The target is a tetratricopeptide repeat protein from Oscillatoriales.

Target sequence: MNYIEKAIATSVISAAIGGLIGACSAQEPKILINQKMGEHFYNRGLERLEKRDYQGAIADFNEVIRRQSSNYLAYTNRCVARFKIGEIQTAIADCDRAVQLNPKDGDARYKRGNLRIYIGNKQGAIEDLQTAALIYQQEGNMPRYQDAMEKYQKYSKDITQDGNI

Starting nanobody, numbered sequentially along the chain: QVQLQESGGGLEQPGGSLRLSCATSGVLVSDYNVGWYRQAPGKQRELVATFFSSGNTIYADFVEGRFTISRDNAKNTVYLQMNGLRPEDTAVYYCHAIRLNSARKTIEEYWGQGTQVTVSS

Computed backbone of the complex, before any changes:
Amino acid sequence: MNYIEKAIATSVISAAIGGLIGACSAQEPKILINQKMGEHFYNRGLERLEKRDYQGAIADFNEVIRRQSSNYLAYTNRCVARFKIGEIQTAIADCDRAVQLNPKDGDARYKRGNLRIYIGNKQGAIEDLQTAALIYQQEGNMPRYQDAMEKYQKYSKDITQDGNI
Amino acid sequence: QVQLQESGGGLEQPGGSLRLSCATSGVLVSDYNVGWYRQAPGKQRELVATFFSSGNTIYADFVEGRFTISRDNAKNTVYLQMNGLRPEDTAVYYCHAIRLNSARKTIEEYWGQGTQVTVSS
Repeated sequence: MNYIEKAIATSVISAAIGGLIGACSAQEPKILINQKMGEHFYNRGLERLEKRDYQGAIADFNEVIRRQSSNYLAYTNRCVARFKIGEIQTAIADCDRAVQLNPKDGDARYKRGNLRIYIGNKQGAIEDLQTAALIYQQEGNMPRYQDAMEKYQKYSKDITQDGNI
Repeated sequence: QVQLQESGGGLEQPGGSLRLSCATSGVLVSDYNVGWYRQAPGKQRELVATFFSSGNTIYADFVEGRFTISRDNAKNTVYLQMNGLRPEDTAVYYCHAIRLNSARKTIEEYWGQGTQVTVSS
């Protein structure tokens, strides 16, 4: 249990016990309410992505980020939705932010790598795919490791052929 | 001045075929990743397919093998062969070209004006 979870639990217990429990227990901490609303929007955003409602997913991830500005999962998924509808500049910004917030998230690296392929940032794509492969290997996720490695090898060869490096 | 000119849209019956063309001027089509997005009335725009400058291709899952993207460097044109058309393929189809300009560290992005594809129900 992280520090924030411990702080929330302590605050709830204090509200339930406080004087005269009725007065304190009538209110939840704003942190807990905000966290519950963030989870609602995040989960609905994922459902909307699955249904290819990309604009609805973006709106939900906007709400997650407004409430939890460091939620790297929301940035990762908003990046995907924005890419799917052709909002490439903002997708790049979202994927960059996701990796900045958690450099060891293999999915964020993998998705930024794919976006970098799409825009022709071949060197950046190679770096992200290689990093994603290492993370997936450390996690024992061999199917994703193999997929990331195949893309890495493919685009390393393409850079040599295209750029006359 | 870079221009992307779409053509080849029209009205088809379910199961029919169309070939969309994106004729490019002002740049070499082979220097860009060139592809197609589509937008149905009241719906969001969505990626259909891309032909990378390297010759690699990607397709959206909904294509299900029905469409083929190709490039003709001599004509400076990218094509989308659309077979097995369905009513849900009804949309405006937009050509899209993008690349990273490594020297300037800028993204060069161009959109066509779109061509209508209509598949009767």

All structures and binding outcomes here are computational predictions, not assay results.

The first round tested Asn33Asp + Ser54Thr. The binder's Asn33, in CDR1, hydrogen-bonded to the backbone of target Ile117 and Tyr118, while Ser54, in CDR2, rested against target Asp158. Predicted affinity fell sharply, and no reliable pose emerged. Aspartate lacks asparagine's hydrogen-bond donor and may have repelled backbone carbonyls, although the threonine could also have contributed.

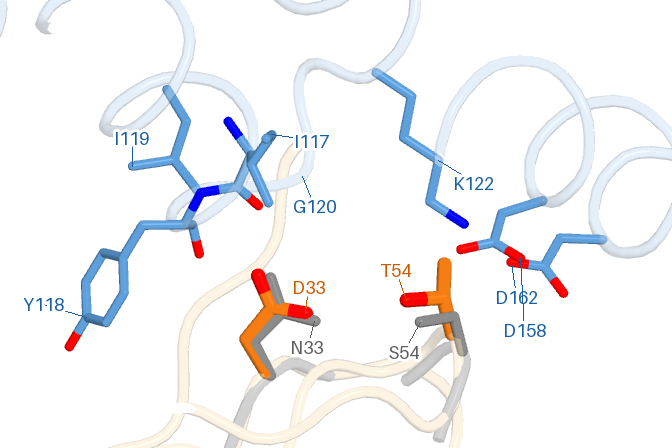
Asn33Asp + Ser54Thr overlaid on the earlier pose near target Ile117, Tyr118 and Asp158, with old side chains gray, new ones orange and target residues blue. Here and below, any dashes link polar atoms that lie close in one sampled model; the description keeps to bonds found in a majority of the models.

Round two combined Asn33Gln + Ser54Val + Ile107Arg, the last at a CDR3 position that grazed target Gln89, Ile92 and Ile119. The calculation strongly disfavored the variant and could not place it with confidence. Glutamine's extra length, the lost hydroxyl or a charge beside hydrophobic residues might have been responsible.

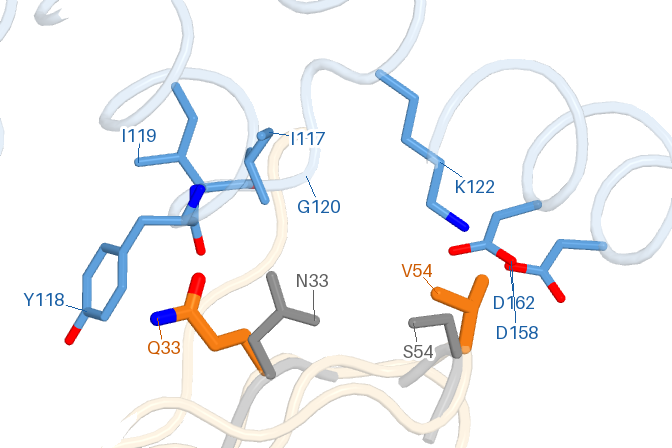
Asn33Gln + Ser54Val overlaid on the earlier pose near target Ile117, Tyr118 and Asp158.

Asn33Asp + Ile107Leu revisited the backbone-bonding asparagine and the lightly engaged isoleucine. This pair underperformed badly in silico, with no dependable pose. Leucine was a conservative replacement, so suspicion fell on aspartate.

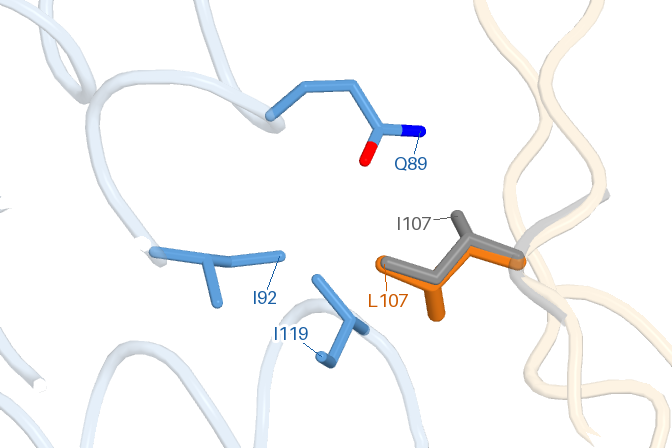
Ile107Leu overlaid on the earlier pose near target Gln89, Ile92 and Ile119.

In Asn33Asp + Arg99Leu, the second replacement removed a CDR3 arginine that only brushed target Ile119. The modelled interaction became much weaker and its geometry uncertain. Asp33 had now accompanied the same result with different partners, suggesting that an acid suited this site poorly.

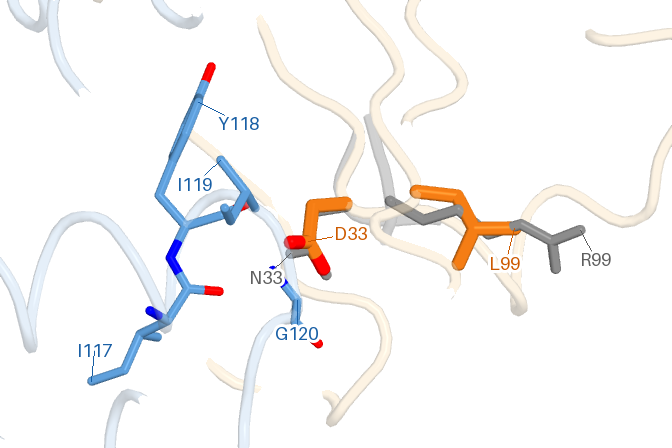
Asn33Asp + Arg99Leu overlaid on the earlier pose near target residues Ile117 to Gly120.

Round five introduced Asn33Trp + Thr50Val + Phe52Tyr. In CDR2, Thr50 lay against target Tyr118, and Phe52 against Ile117 and Tyr118. The set was predicted to be highly deleterious and gave no trustworthy pose. Tryptophan may have crowded the target backbone, but the replacements could not be judged separately.

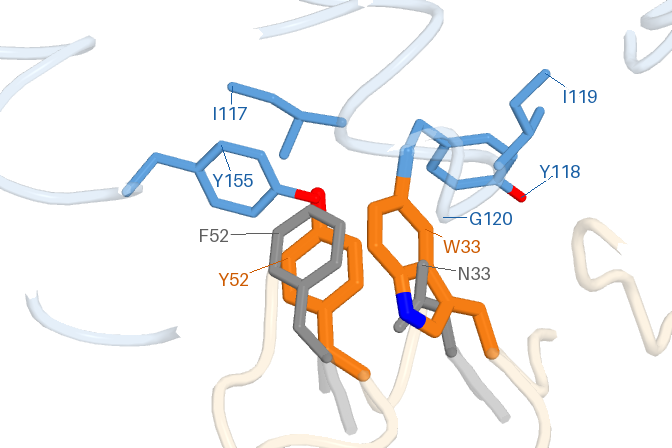
Asn33Trp + Phe52Tyr near target Ile117, Tyr118 and Tyr155.

Phe52Tyr was then tested alone, adding a hydroxyl to the ring beside target Ile117 and Tyr118. Predicted affinity rose greatly, and this variant became the baseline. Tyrosine touched the same residues, so the contacts did not explain the gain. The previous round's loss evidently involved Trp33, Val50 or both.

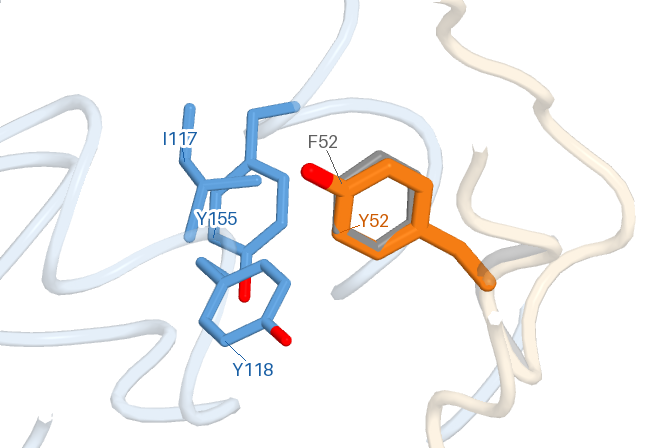
Phe52Tyr near target Ile117, Tyr118 and Tyr155.

Ile98Arg + Glu109Pro altered CDR3, where Ile98 contacted target Ile88, Tyr118 and Ile119, and Glu109 leaned on Ile88. The pair was heavily disfavored by the calculation, and the pose became unreliable. Arginine probably brought charge into a hydrophobic patch, while proline may have distorted the loop.

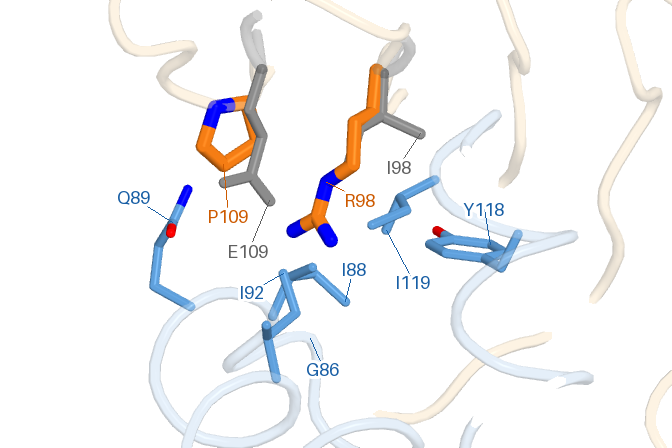
Ile98Arg + Glu109Pro overlaid on the earlier pose near target Ile88, Tyr118 and Ile119.

Round eight tried His96Val + Leu100His in CDR3. His96 packed against and hydrogen-bonded to target Tyr118; Leu100 made a backbone-to-backbone hydrogen bond with Ile119 and touched Asn121. The pair was predicted to be neutral and was not kept. Val96 scarcely reached Tyr118, which also lost its bond to binder Tyr37. However, His100 added contact with target Gly120, and binder Glu109 bonded to Gln89, so gains may have offset losses.

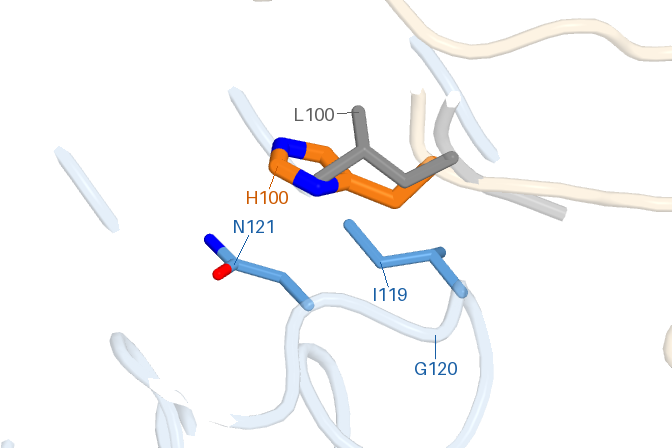
Leu100His near target Ile119, Gly120 and Asn121.

Asn33Gln + Ile98Leu + Arg99Leu changed the backbone-bonding asparagine and neighboring CDR3 residues that touched target Ile119. Predicted affinity dropped steeply, leaving no credible pose. Gln33 had appeared in a similar loss before, hinting that a longer amide fitted poorly, though neither leucine was cleared.

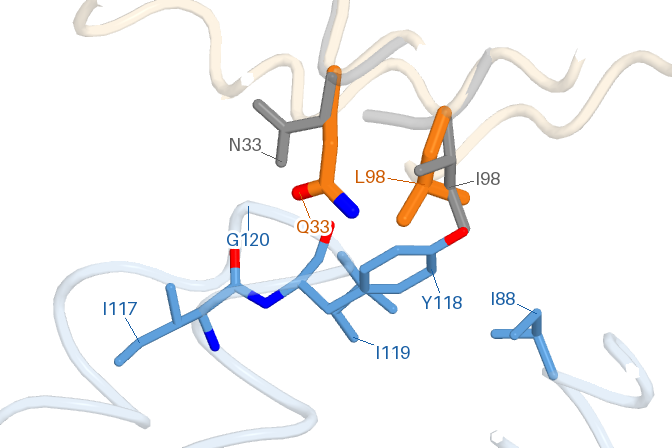
Asn33Gln + Ile98Leu overlaid on the earlier pose near target Ile88, Ile117, Tyr118 and Ile119.

Next came Leu100Tyr + Ile107Val, at positions resting on target Asn121 and Ile92, respectively. The variant outperformed the baseline in silico and replaced it. Tyr100 kept the backbone bond and spread across target Ile119, Gly120 and Asn121, while Val107 still met Ile92. The ring's broader coverage was a plausible cause, although the replacements were not separated.

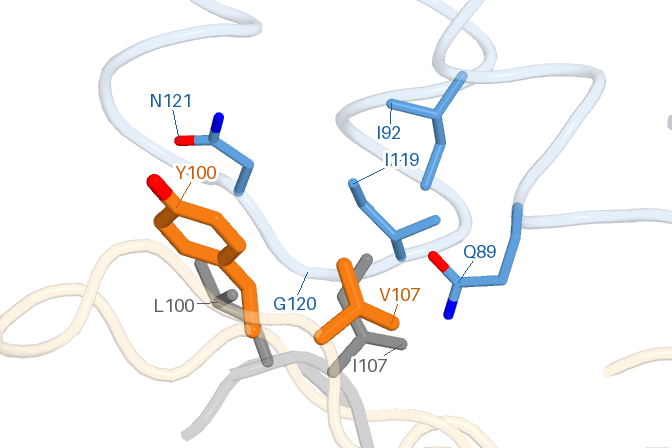
Leu100Tyr + Ile107Val near target Ile92, Ile119, Gly120 and Asn121.

Round eleven combined Asn33Ser + Asn56Phe + Tyr100Phe. Asn33 now bonded to the backbone of target Tyr118, Asn56 in CDR2 bonded to Asp158, and Tyr100 covered Ile119 to Asn121. The modelled interaction was essentially unchanged, so the baseline stood. Ser33 preserved the backbone bond, suggesting that a small donor sufficed. Phe56 traded its hydrogen bond for packing against target Ile117, Lys154, Tyr155 and Ile159. Phe100 lost contact with Gly120, while binder Val107 reached Gln89.

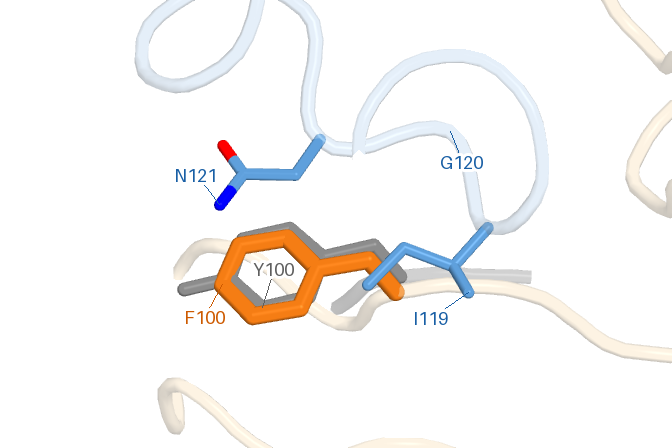
Tyr100Phe near target Ile119, Gly120 and Asn121.

Tyr52Phe + Tyr100Leu restored the starting residues against target Ile117 and Tyr118 and along Ile119 to Asn121. The reversal was predicted to be strongly deleterious. Phe52 kept the same partners, whereas Leu100 retained only the backbone bond and the Asn121 contact. The loss agreed with the earlier advantage of Tyr52 over phenylalanine, and reduced coverage at position 100 may have added to it.

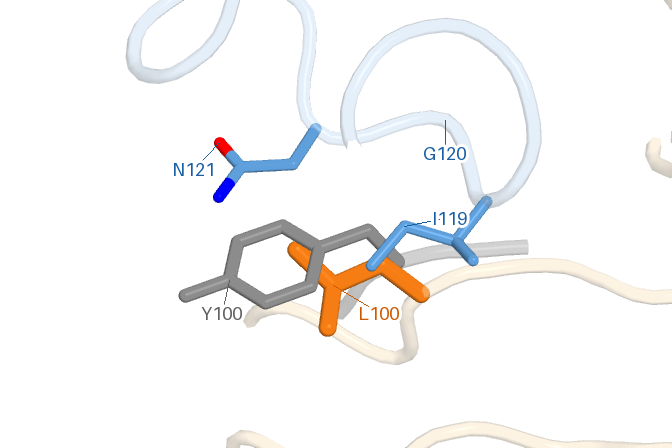
Tyr100Leu near target Ile119, Gly120 and Asn121.

Tyr100Gln exchanged only the ring lying over target Ile119 to Asn121. Predicted affinity fell. Glutamine kept the backbone bond and gained a hydrogen bond to Asn121, but no longer packed against Ile119 or Gly120. A flexible polar side chain apparently could not substitute for a broad, flat one.

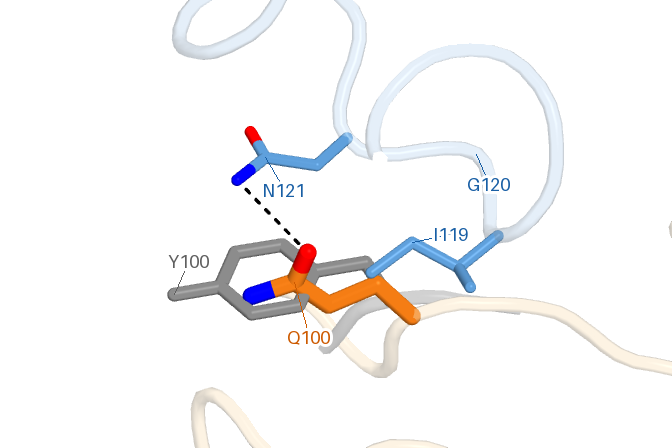
Tyr100Gln near target Ile119, Gly120 and Asn121.

Asn33Leu + Tyr100Ser + Glu109Ser replaced the residue bonded to target Tyr118's backbone, the ring over Ile119 and the glutamate against Ile88. The modelled interaction weakened greatly. Leu33 touched Ile119 but made no hydrogen bond, Ser100 only bonded to that residue's backbone, and Ser109 made no lasting contact. In the binder's framework, Tyr37 lost its bond to target Tyr118, and Gln44 its bonds to Tyr54 and Gln55. These losses probably outweighed new contacts, including a salt bridge from binder Glu46 to target Arg52.

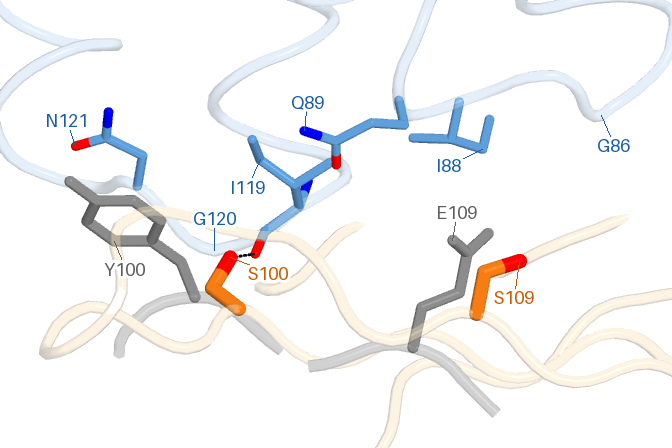
Tyr100Ser + Glu109Ser near target Ile88, Ile119, Gly120 and Asn121.

Round fifteen tested Tyr52Leu + Ile58Leu + Ile98Val. Tyr52 lay against target Ile117 and Tyr118, Ile58 in CDR2 had no stable partner, and Ile98 met Ile88, Tyr118 and Ile119. The calculation favored this set, which became the baseline. Leu52 shifted to target Tyr155, Leu58 grazed Tyr118 and Tyr155, and Val98 kept Tyr118 and Ile119. Binder Ser54 gained a hydrogen bond to target Asp158, and Glu46 a salt bridge to Arg52. Smaller side chains may have let the binder settle more closely, even though its Tyr37 lost the bond to Tyr118 and its Arg38 approached the like-charged Arg52. No single replacement could be credited.

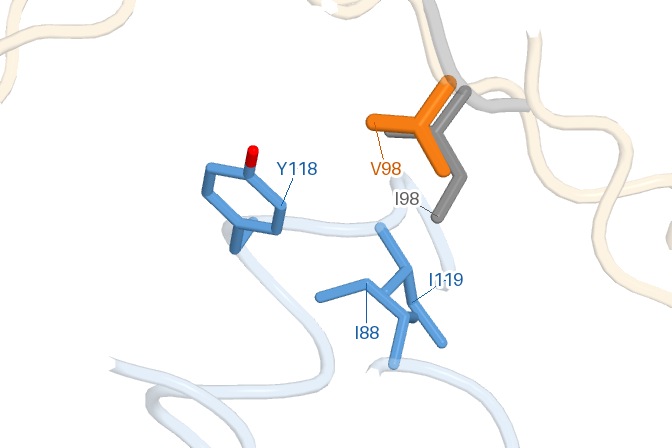
Ile98Val near target Ile88, Tyr118 and Ile119.

Tyr100Phe, this time alone, removed the hydroxyl from the ring covering target Ile119 to Asn121. Predicted affinity held steady, and tyrosine was retained. Phenylalanine reproduced every contact, implying that the ring mattered more than its hydroxyl.

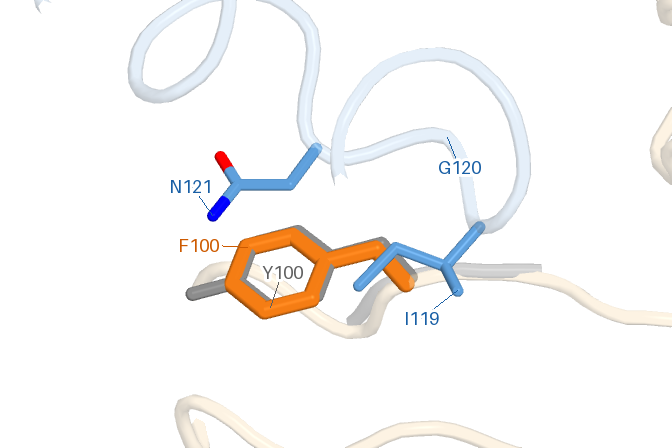
Tyr100Phe near target Ile119, Gly120 and Asn121.

Ser53Thr added a methyl group to a CDR2 residue that just reached target Lys122. It was predicted to be neutral and was not adopted. Threonine made the same faint contact, as might be expected at the interface's edge.

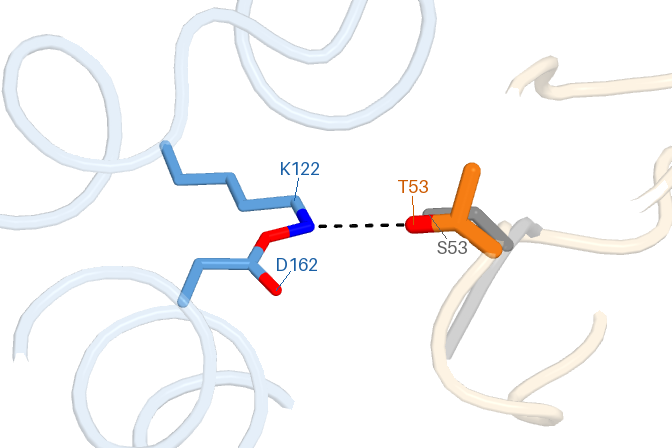
Ser53Thr near target Lys122 and Asp162.

The best design came from round fifteen and carried Phe52Leu + Ile58Leu + Ile98Val + Leu100Tyr + Ile107Val relative to the start. Its interface was confidently modelled, and its predicted affinity was far higher.

Final sequence: QVQLQESGGGLEQPGGSLRLSCATSGVLVSDYNVGWYRQAPGKQRELVATFLSSGNTLYADFVEGRFTISRDNAKNTVYLQMNGLRPEDTAVYYCHAVRYNSARKTVEEYWGQGTQVTVSS

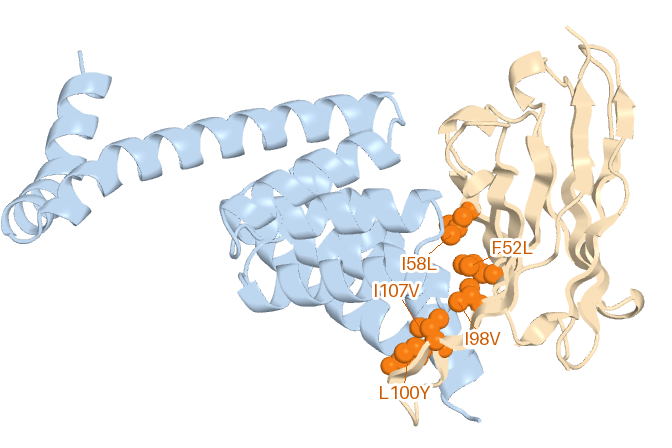
The final complex, with the target pale blue, the binder pale orange and side chains that differ from the start shown as orange spheres.

Overall, the predictions favored a binder built around target Ile117 to Asn121. They preferred a small hydrogen-bond donor, asparagine or serine, at binder position 33, and an aromatic ring, tyrosine or phenylalanine, at 100. Compact hydrophobic residues suited 98 and 107, facing target Tyr118, Ile119 and Ile92. At 52, tyrosine beat phenylalanine, while leucine against target Tyr155 served well alongside Leu58 and Val98. Binder Ser54 and Asn56 supplied hydrogen bonds to target Asp158, and His96 to Tyr118, though the latter two could be exchanged in combinations. Framework Tyr37, Gln44, Arg45 and Leu47 bonded to the target backbone around Arg52 to Gln55 and Phe83 to Ile85, and Glu46 paired with Arg52.

The calculations argued against glutamine at binder position 100. They also disfavored variants with acidic or larger residues at 33, serine at 100, arginine at 98 or 107, or proline at 109, although those were tested only alongside other replacements.